The target was a DUF1413 domain-containing protein from Pseudomonadota.

Target sequence: MDASLLDRLRRHIEDRAPGEFHFPEVYGAGWKALPIGDRVRLGHAFLDAVRRGDLPGVEDTGRKADGGRIYRKIG

Starting nanobody, numbered sequentially along the chain: QWQLVESGGGLVQAGGSLRLSCTASGFTVSTVGMGWYRQTAGNEREWVAFISRSGKTHYADSVKGRFTISRDNAKNTVYLQMNSLKPEDTAVYYCAAILGVSGKVSWGQGTPVTVSS

Predicted complex (target, then binder):
């Protein structure tokens, strides 16, 4: 995941309430315009970034619901 | 040393109003996300309201339209204006600083609010 996208995701995460979310919610505008392959690739890249600690205010809950993995903004 | 001090709690009749204050020292409230939480005995802390670094506000469904979070950067203070209070709003209210880079949450000591029917 490039540094520019990571910074944008950090800003979006900072602006939302604490609690549970799916990745498309923080990706934001342009998500639905992405080809499915890009959505899958970005979804995996986000999970990897969370697990590496690149997004320390975000937990991987290990659960899936409503068609996607659930993350938590700590707070 | 970073500290958050809540004040403004007390006893109020149902339908009444209170304004809680949270004054920070050791850091500037505009540099982090700030929130209000509440807790009743035997339960987990419940998120109530949040204001982001950029000033965007969010509320739990149970308080939308009744509570307002705001920030006064000159006083390094965050407020929770609580209107139309109900007995179920009775709790200890906590201010929190959400330190985005570290993922840590800094908590105040709490201010008790009791809403009588």
């Amino acid at each position: 995941m490039d540094a520019s996208l990571l910074d944008r995701l950090r800003r979006h995460i900072e602006d939302r309430a604490p609690g549970e979310f799916h990745f498309p919610e923080v990706y934001g505008a342009g998500w639905k315009a992405l080809p499915i392959g890009d959505r899958v690739r970005l979804g995996h890249a986000f999970l990897d970034a969370v697990r590496r600690g690149d997004l320390p205010g975000v937990e991987d809950t290990g659960r899936k619901a409503d068609g996607g993995r659930i993350y938590r903004k700590i707070g | 040393q970073w500290q958050l001090v809540e004040s403004g709690g007390g006893l109020v009749q149902a339908g009444g109003s209170l304004r809680l204050s949270c004054t920070a020292s050791g850091f500037t409230v505009s540099t982090v996300g700030m929130g209000w939480y509440r807790q009743t005995a035997g339960n987990e802390r419940e998120w109530v309201a949040f204001i982001s670094r950029s000033g965007k506000t969010h509320y739990a469904d149970s308080v939308k339209g009744r509570f307002t979070i705001s920030r006064d950067n000159a006083k390094n203070t965050v407020y929770l204006q609580m209107n139309s209070l109900k007995p179920e709003d009775t709790a200890v209210y906590y201010c929190a600083a959400i330190l985005g880079v570290s993922g840590k949450v800094s908590w105040g000591q709490g201010t008790p609010v009791t809403v009588s029917s």

All structures and outcomes here were computed, not measured, so every effect on binding is a prediction.

## Round 1: I98L and K104P

Making I98L and K104P in the starting nanobody gave what was predicted to be a far worse binder. In the binder's CDR3 loop, Ile98 had rested against target Gly75, while Lys104 had no steady partner. The variant could not be placed reliably on the target, so its contacts offered no explanation. The starting design remained the template, the best design so far and the basis for the next round.

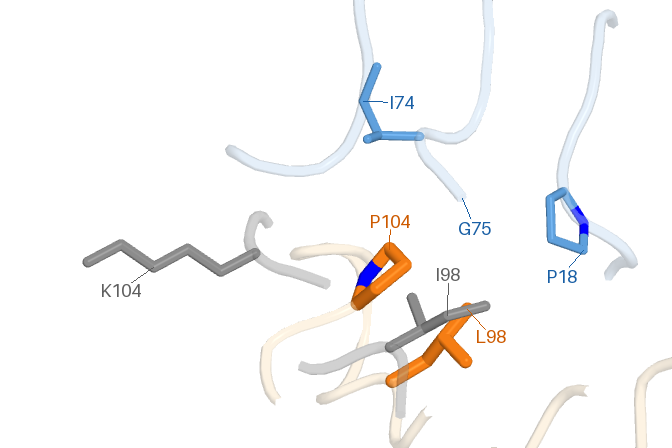
I98L and K104P near target Pro18, Ile74 and Gly75, with old side chains in gray, new ones in orange and target residues in blue. Dashes in these pictures mark polar contacts in a single prediction; the text counts only contacts that most of the models share.

## Round 2: H58A and V105E

Modelled with the target, the H58A and V105E variant seemed a much weaker binder. His58 in CDR2 had hydrogen-bonded to the backbone of target Asp15 and lain against Arg16 and Ala17, while Val105 in CDR3 had grazed target Ile74 and Gly75. No dependable binding arrangement emerged. Losing the histidine ring was a plausible cause, though the new charge could also have mattered.

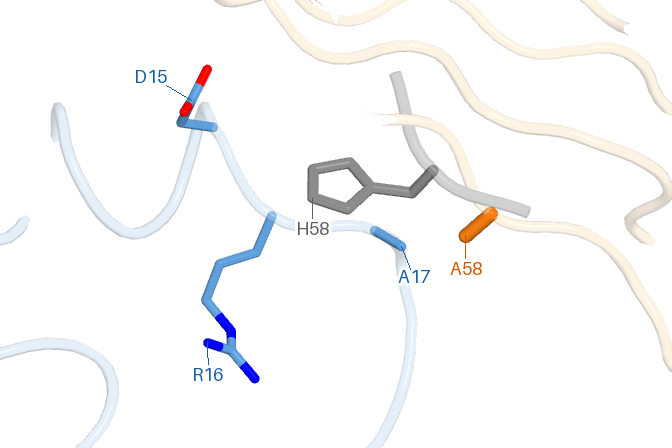
H58A beside target Asp15, Arg16 and Ala17.

## Round 3: G103W

The predicted consequence of G103W was weakened binding. Gly103 in CDR3 had only brushed target Pro56, Gly57 and Ile74, and tryptophan packed against them. However, the binder's framework residue Tyr37 lost its hydrogen bond to the backbone of target Gly75. Making room for the large ring may have cost more than the new packing returned.

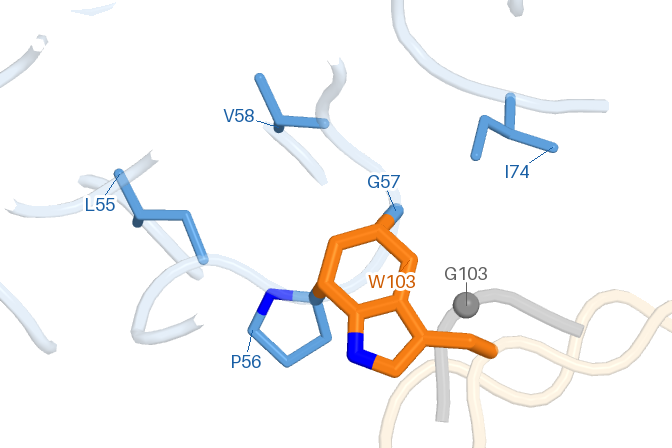
G103W with target Leu55, Pro56, Gly57, Val58 and Ile74.

## Round 4: S54Y

Against this target, S54Y was computed to be unfavorable. Ser54 in CDR2 had hydrogen-bonded to target Asp15. Tyrosine leaned on that aspartate and bonded to target Glu14 instead, and the salt bridge from binder Lys56 to Asp15 disappeared. Both side chains carry a hydroxyl, but serine's short reach apparently suited the polar network around Asp15 better.

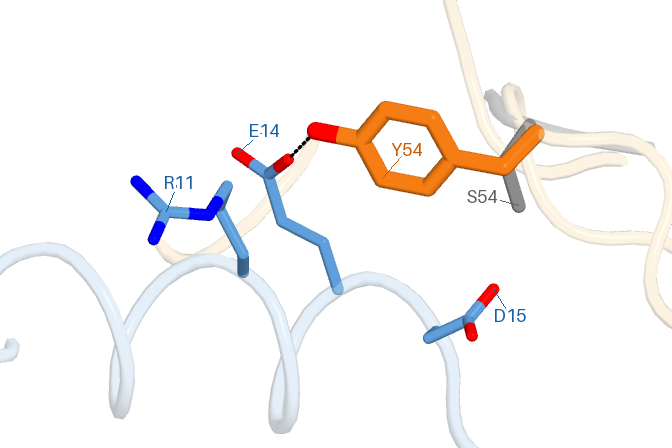
S54Y near target Arg11, Glu14 and Asp15.

## Round 5: I98W and V101F

Think of I98W with V101F as a predicted upgrade to binding. Where the binder's Ile98 had packed only against target Gly75, Trp98 also reached Pro18 and hydrogen-bonded to the backbone of Ile74. Binder Val105 settled against Ile74 too, while Phe101, like the valine before it, merely skimmed target Pro56.

The visible changes centered on the tryptophan, but the replacements came together and neither could take sole credit. Both were carried into the new template.

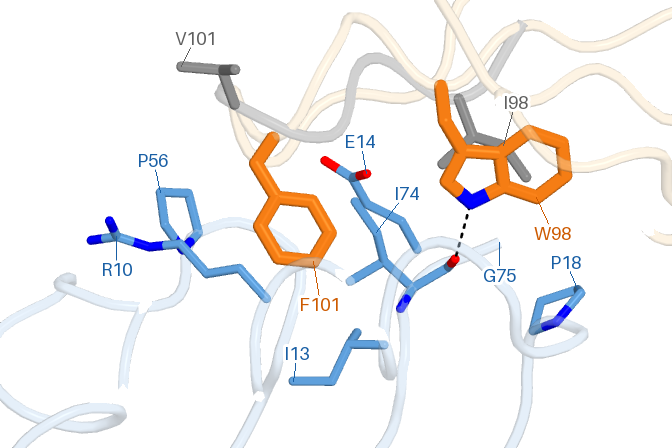
I98W and V101F with target residues including Pro18, Pro56, Ile74 and Gly75.

## Round 6: S102F and G103M

Adding S102F and G103M probably made a far worse binder, according to the prediction. Both CDR3 positions had been in only faint contact with the target. Now Phe102 packed against target Pro56, and Met103 lay against target Ile13, Glu14 and Lys73, away from the glycine's former neighbors. That change of partners suggested a rearranged loop, although the added contacts did not themselves explain the loss.

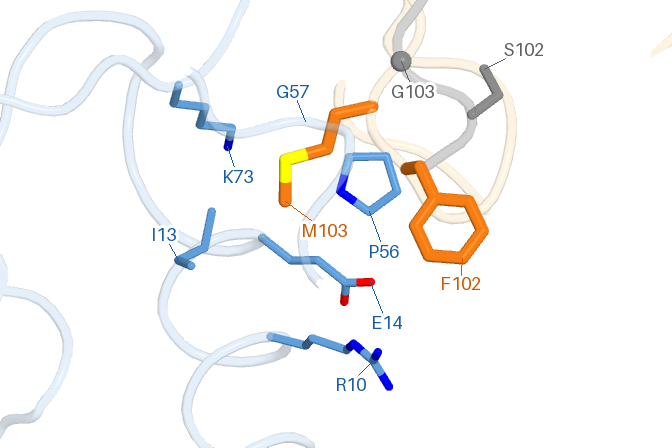
S102F and G103M near target Ile13, Glu14, Pro56 and Lys73, with the old binder laid onto the new pose.

## Round 7: L99W

In the modelled complex, the L99W variant appeared to bind much more weakly. Neither leucine nor tryptophan at this CDR3 position made lasting contact with the target, yet binder Val105 lost its packing against target Ile74. The effect was presumably indirect: a residue that never meets the target can still shape the loop that does.

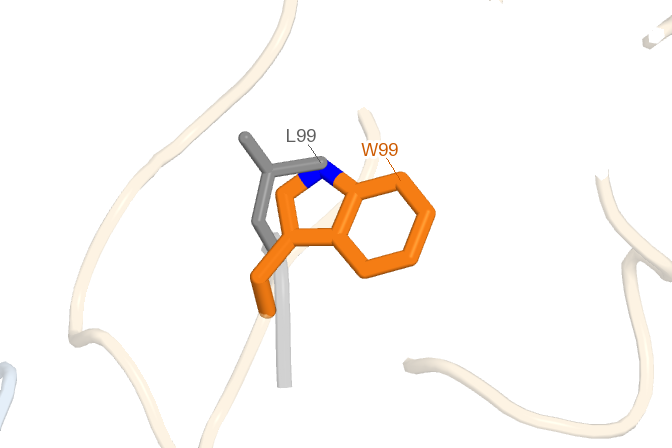
L99W, with no target residue close enough to be drawn.

## Round 8: H58S and G103P

The expected result of H58S with G103P was greatly weakened binding. Serine removed the ring that binder His58 had laid against target Arg16 and Ala17, and proline restricted a flexible CDR3 position near target Pro56 and Gly57. Either could have hurt, but the variant's placement was too uncertain to say which contacts survived.

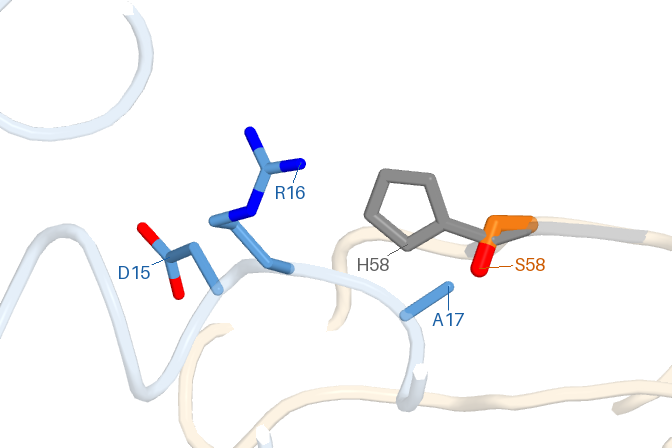
H58S beside target Asp15, Arg16 and Ala17, with the variant laid onto the earlier design's pose.

## Round 9: R53Q

R53Q was predicted to be favorable for binding. Arg53 in CDR2 had formed a salt bridge with target Glu14 in the starting design, but in the current template it hardly reached that residue. Gln53 hydrogen-bonded to Glu14 through its own backbone. The backbone of binder Gly33 in CDR1 did likewise, and binder Ser52 gained packing against the glutamate.

An arginine opposite a glutamate looks like a natural match, but the smaller, neutral side chain seemed to let Glu14 nestle against the binder's main chain. This variant became the template.

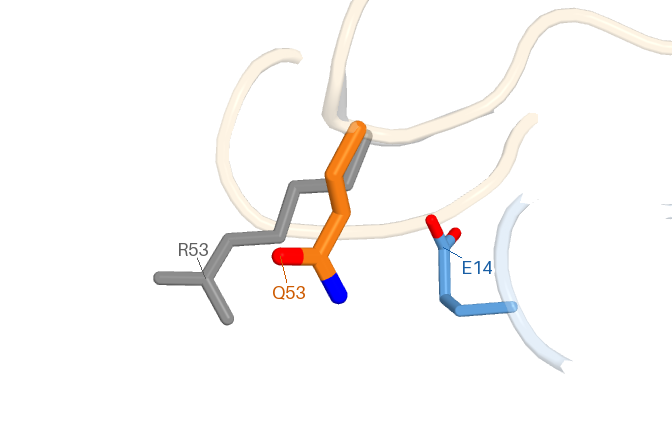
R53Q beside target Glu14.

## Round 10: W98I and S102M

Taken together, W98I and S102M amounted to an upgrade in computed binding. Back as isoleucine, binder residue 98 gave up its contact with target Pro18 and its hydrogen bond to Ile74, and packed against Ile74 and Gly75. Met102 touched target Pro56 as lightly as serine had. Between them, binder Gly100 gained a backbone-to-backbone hydrogen bond with target Gly57.

The pair may have seated CDR3 more comfortably, though their separate roles were unresolved. Both joined Gln53 and Phe101 in the template.

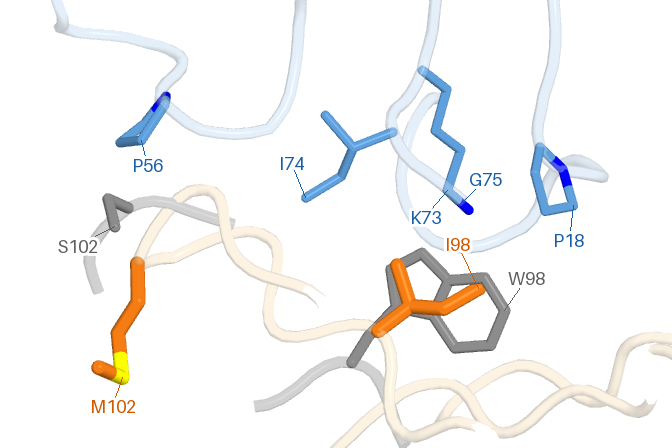
W98I and S102M with target Pro18, Pro56, Lys73, Ile74 and Gly75.

## Round 11: H58Y

H58Y yielded what the prediction marked as probably a worse binder. Tyrosine kept the histidine's hydrogen bond to the backbone of target Asp15 and its packing against Arg16 and Ala17, and it pressed on Asp15 as well. However, binder Gly33 and Gln53 lost their backbone bonds to target Glu14, and Ser52 lost its packing there. The larger ring may have nudged the loops away from that glutamate.

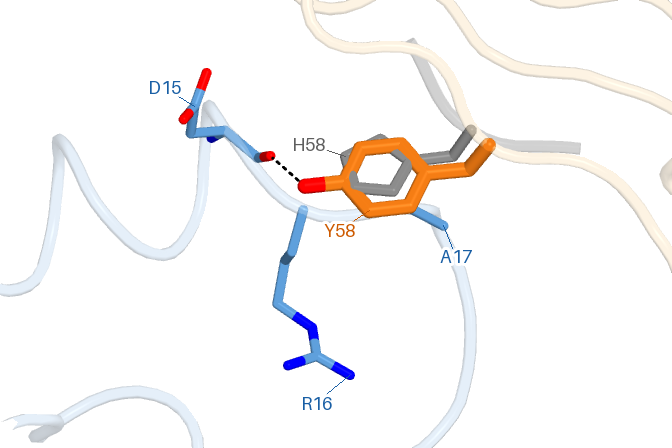
H58Y beside target Asp15, Arg16 and Ala17.

## Round 12: Q53R and H58F

The variant carrying Q53R and H58F looked a far weaker binder when modelled with the target. Binder Arg53 made a salt bridge with target Glu14, but the backbone bonds to that glutamate vanished, along with Ser52's packing against it. Binder Phe58 covered target Asp15, Arg16 and Ala17, yet had no polar group to keep the histidine's hydrogen bond. The restored charge pair apparently could not cover these losses.

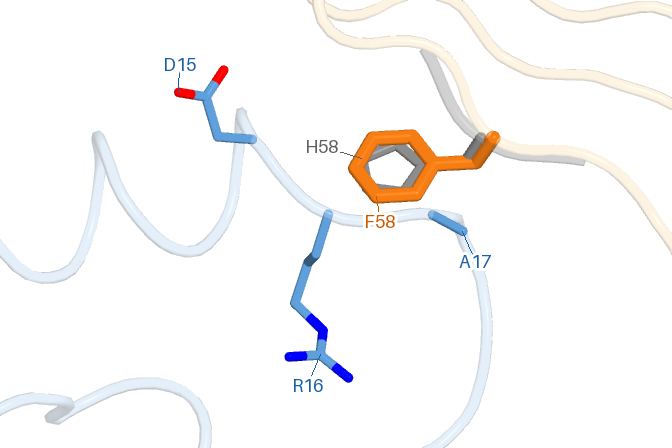
H58F beside target Asp15, Arg16 and Ala17.

## Round 13: F101W and K104M

The computed consequence of F101W with K104M was roughly preserved binding. Before and after, binder residue 101 just grazed target Pro56, and residue 104 just grazed target Ile74. These CDR3 side chains seemed peripheral enough to accept a larger ring and the loss of a charge. With no clear gain, the template stayed as it was.

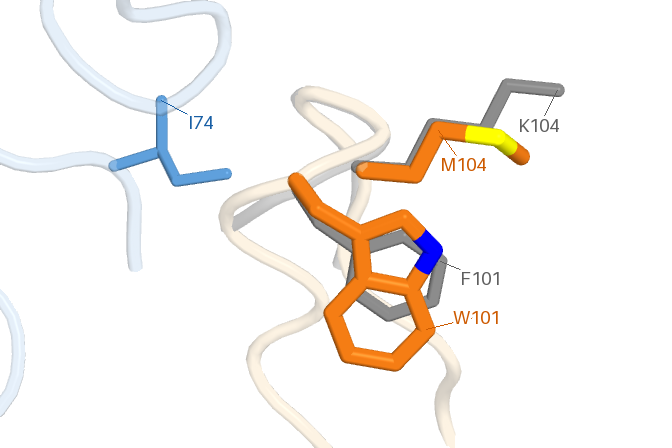
F101W and K104M with target Ile74.

## Round 14: F50R and S52R

F50R with S52R was predicted to be strongly unfavorable. In CDR2, Phe50 had packed against target Arg16 and Pro18, while Ser52 had fitted against target Glu14 and Asp15 and hydrogen-bonded to the latter. The variant had no trustworthy position on the target. Long, charged side chains probably suited this close-fitting patch poorly, despite the acidic residues nearby.

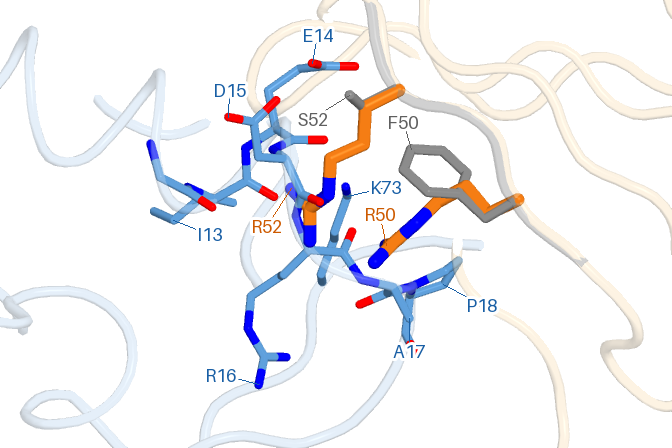
F50R and S52R near target Glu14, Asp15, Arg16 and Pro18, with the variant laid onto the earlier design's pose.

## Round 15: V32D and F50V

Think of V32D with F50V as a large downgrade in predicted binding. The binder shifted on the target. Its CDR1 residue 32 went from brushing target Glu14 to packing against Pro56, and Val50 met target Pro18 and Gly75 without reaching Arg16. Binder Tyr37 moved from target Gly75 to Ile74, Ser52 switched its hydrogen bond from Asp15 to Glu14, and Gly33 lost its bond to Glu14. Repulsion between Asp32 and that glutamate, the missing aromatic ring, or both could have driven the slide.

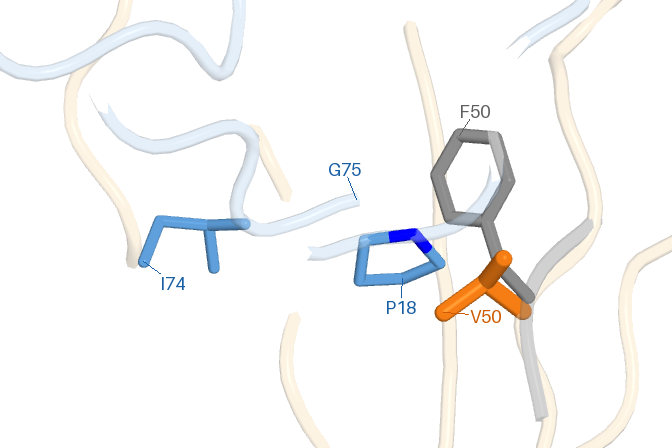
F50V near target Pro18, Ile74 and Gly75, with the old binder laid onto the new pose.

## Round 16: S52G

S52G alone was expected to make a far worse binder. Without the serine side chain, the hydrogen bond to target Asp15 was gone, and packing against Glu14 and Asp15 faded to a light touch. Binder Gly33 and Gln53 let go of Glu14, while the backbones of Gln53 and Ser54 bonded to Asp15. Small as it was, Ser52 appeared to keep CDR2 aligned with the acidic pair.

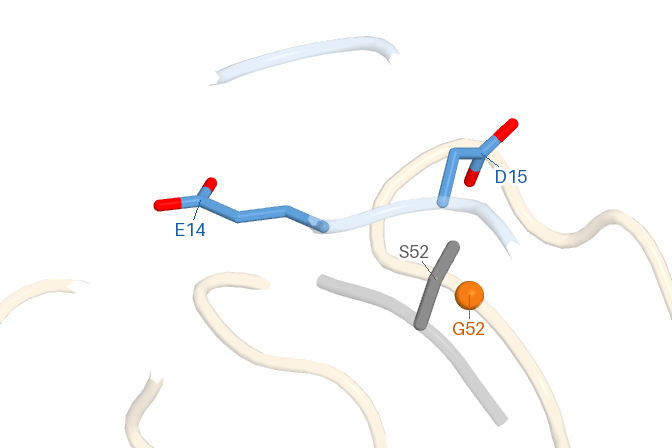
S52G beside target Glu14 and Asp15.

## Round 17: Q53R and F101Y

Modelled in complex, the Q53R and F101Y variant was seemingly a weaker binder. Binder Arg53 scarcely met target Glu14, which also lost its contacts with Gly33 and Ser52. Binder Tyr101 stayed at the fringe of target Pro56, and Ile98 gained packing against target Pro18. The result agreed with round 9 in favoring glutamine over arginine, although the tyrosine could have contributed.

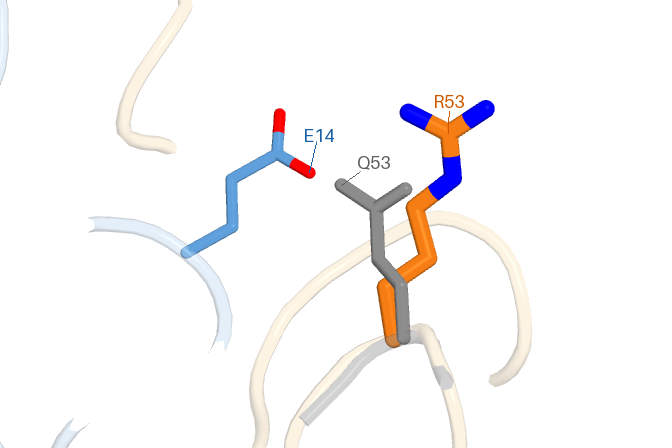
Q53R beside target Glu14.

## Round 18: Q53S and K56P

The predicted effect of Q53S with K56P was sharply weakened binding. Binder Gln53 had held target Glu14, and binder Lys56 had packed against target Asp15 and formed a salt bridge with it. The new complex was too uncertain to interpret. Proline removed the positive charge and may have distorted CDR2, but its effect could not be separated from the serine's.

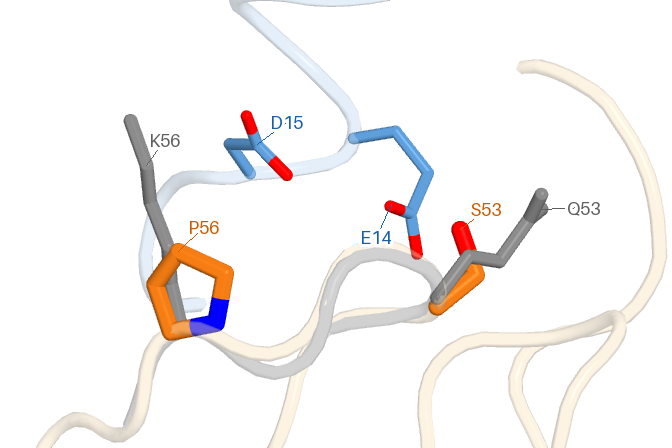
Q53S and K56P near target Glu14 and Asp15, with the variant laid onto the earlier design's pose.

## Round 19: G103P

On its own, G103P was computed to be unfavorable. Proline kept the glycine's glancing contact with target Gly57 and Ile74, though not with Pro56, and binder Gly100 lost its backbone hydrogen bond to Gly57. Since every variant that replaced Gly103 fared worse, the loop probably benefited from glycine's small size and backbone freedom.

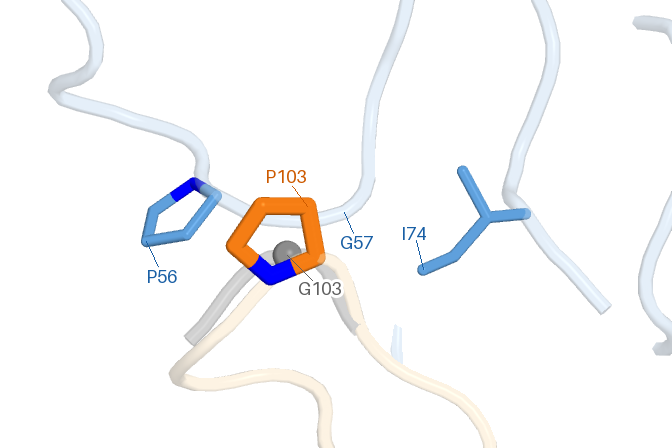
G103P near target Pro56, Gly57 and Ile74.

## The best design

The template from round 10 ranked highest overall. It differed from the start by R53Q, V101F and S102M, and was predicted to bind far better, with a confidently modelled interface.

Final sequence: QWQLVESGGGLVQAGGSLRLSCTASGFTVSTVGMGWYRQTAGNEREWVAFISQSGKTHYADSVKGRFTISRDNAKNTVYLQMNSLKPEDTAVYYCAAILGFMGKVSWGQGTPVTVSS

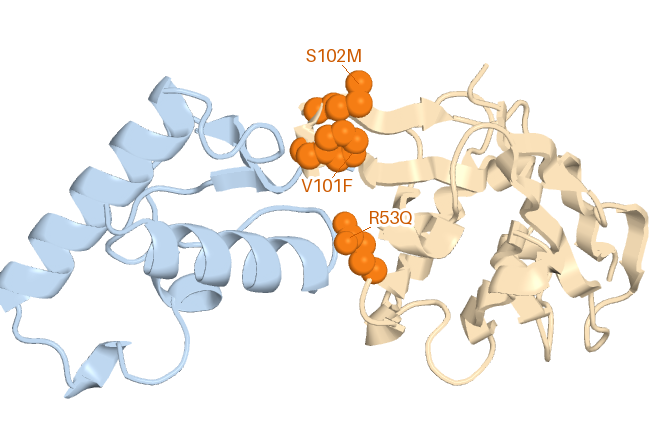
The whole final complex, with the target in pale blue, the binder in pale orange and side chains that differ from the start as orange spheres.

## What this target wants from a binder

The predictions favored a close polar fit around target Glu14 and Asp15. On the binder, that meant small hydroxyl side chains at Ser52 and Ser54, a positive charge at Lys56, and neutral Gln53, whose backbone joined that of Gly33 in holding Glu14. Next door, the rings of binder Trp47, Phe50 and His58 covered target Arg16 to Pro18, with histidine's compact, hydrogen-bonding ring preferred at position 58.

Around target Ile74 and Gly75, the best design supplied hydrophobic packing from Tyr37, Ile98 and Val105, while its Gly100 paired with the backbone of target Gly57. The predictions also favored keeping binder Leu99 and Gly103, probably for the sake of loop shape, and left some latitude at positions 101 and 104.

They argued against larger aromatics at binder positions 54, 58, 99 and 103, glycine at 52, arginine at 53 and proline at 103. Paired replacements that removed Phe50 or Lys56 also fared badly. Above all, extra packing or a new salt bridge tended not to improve predicted binding when it disturbed the hydrogen bonds around target Glu14 and Asp15.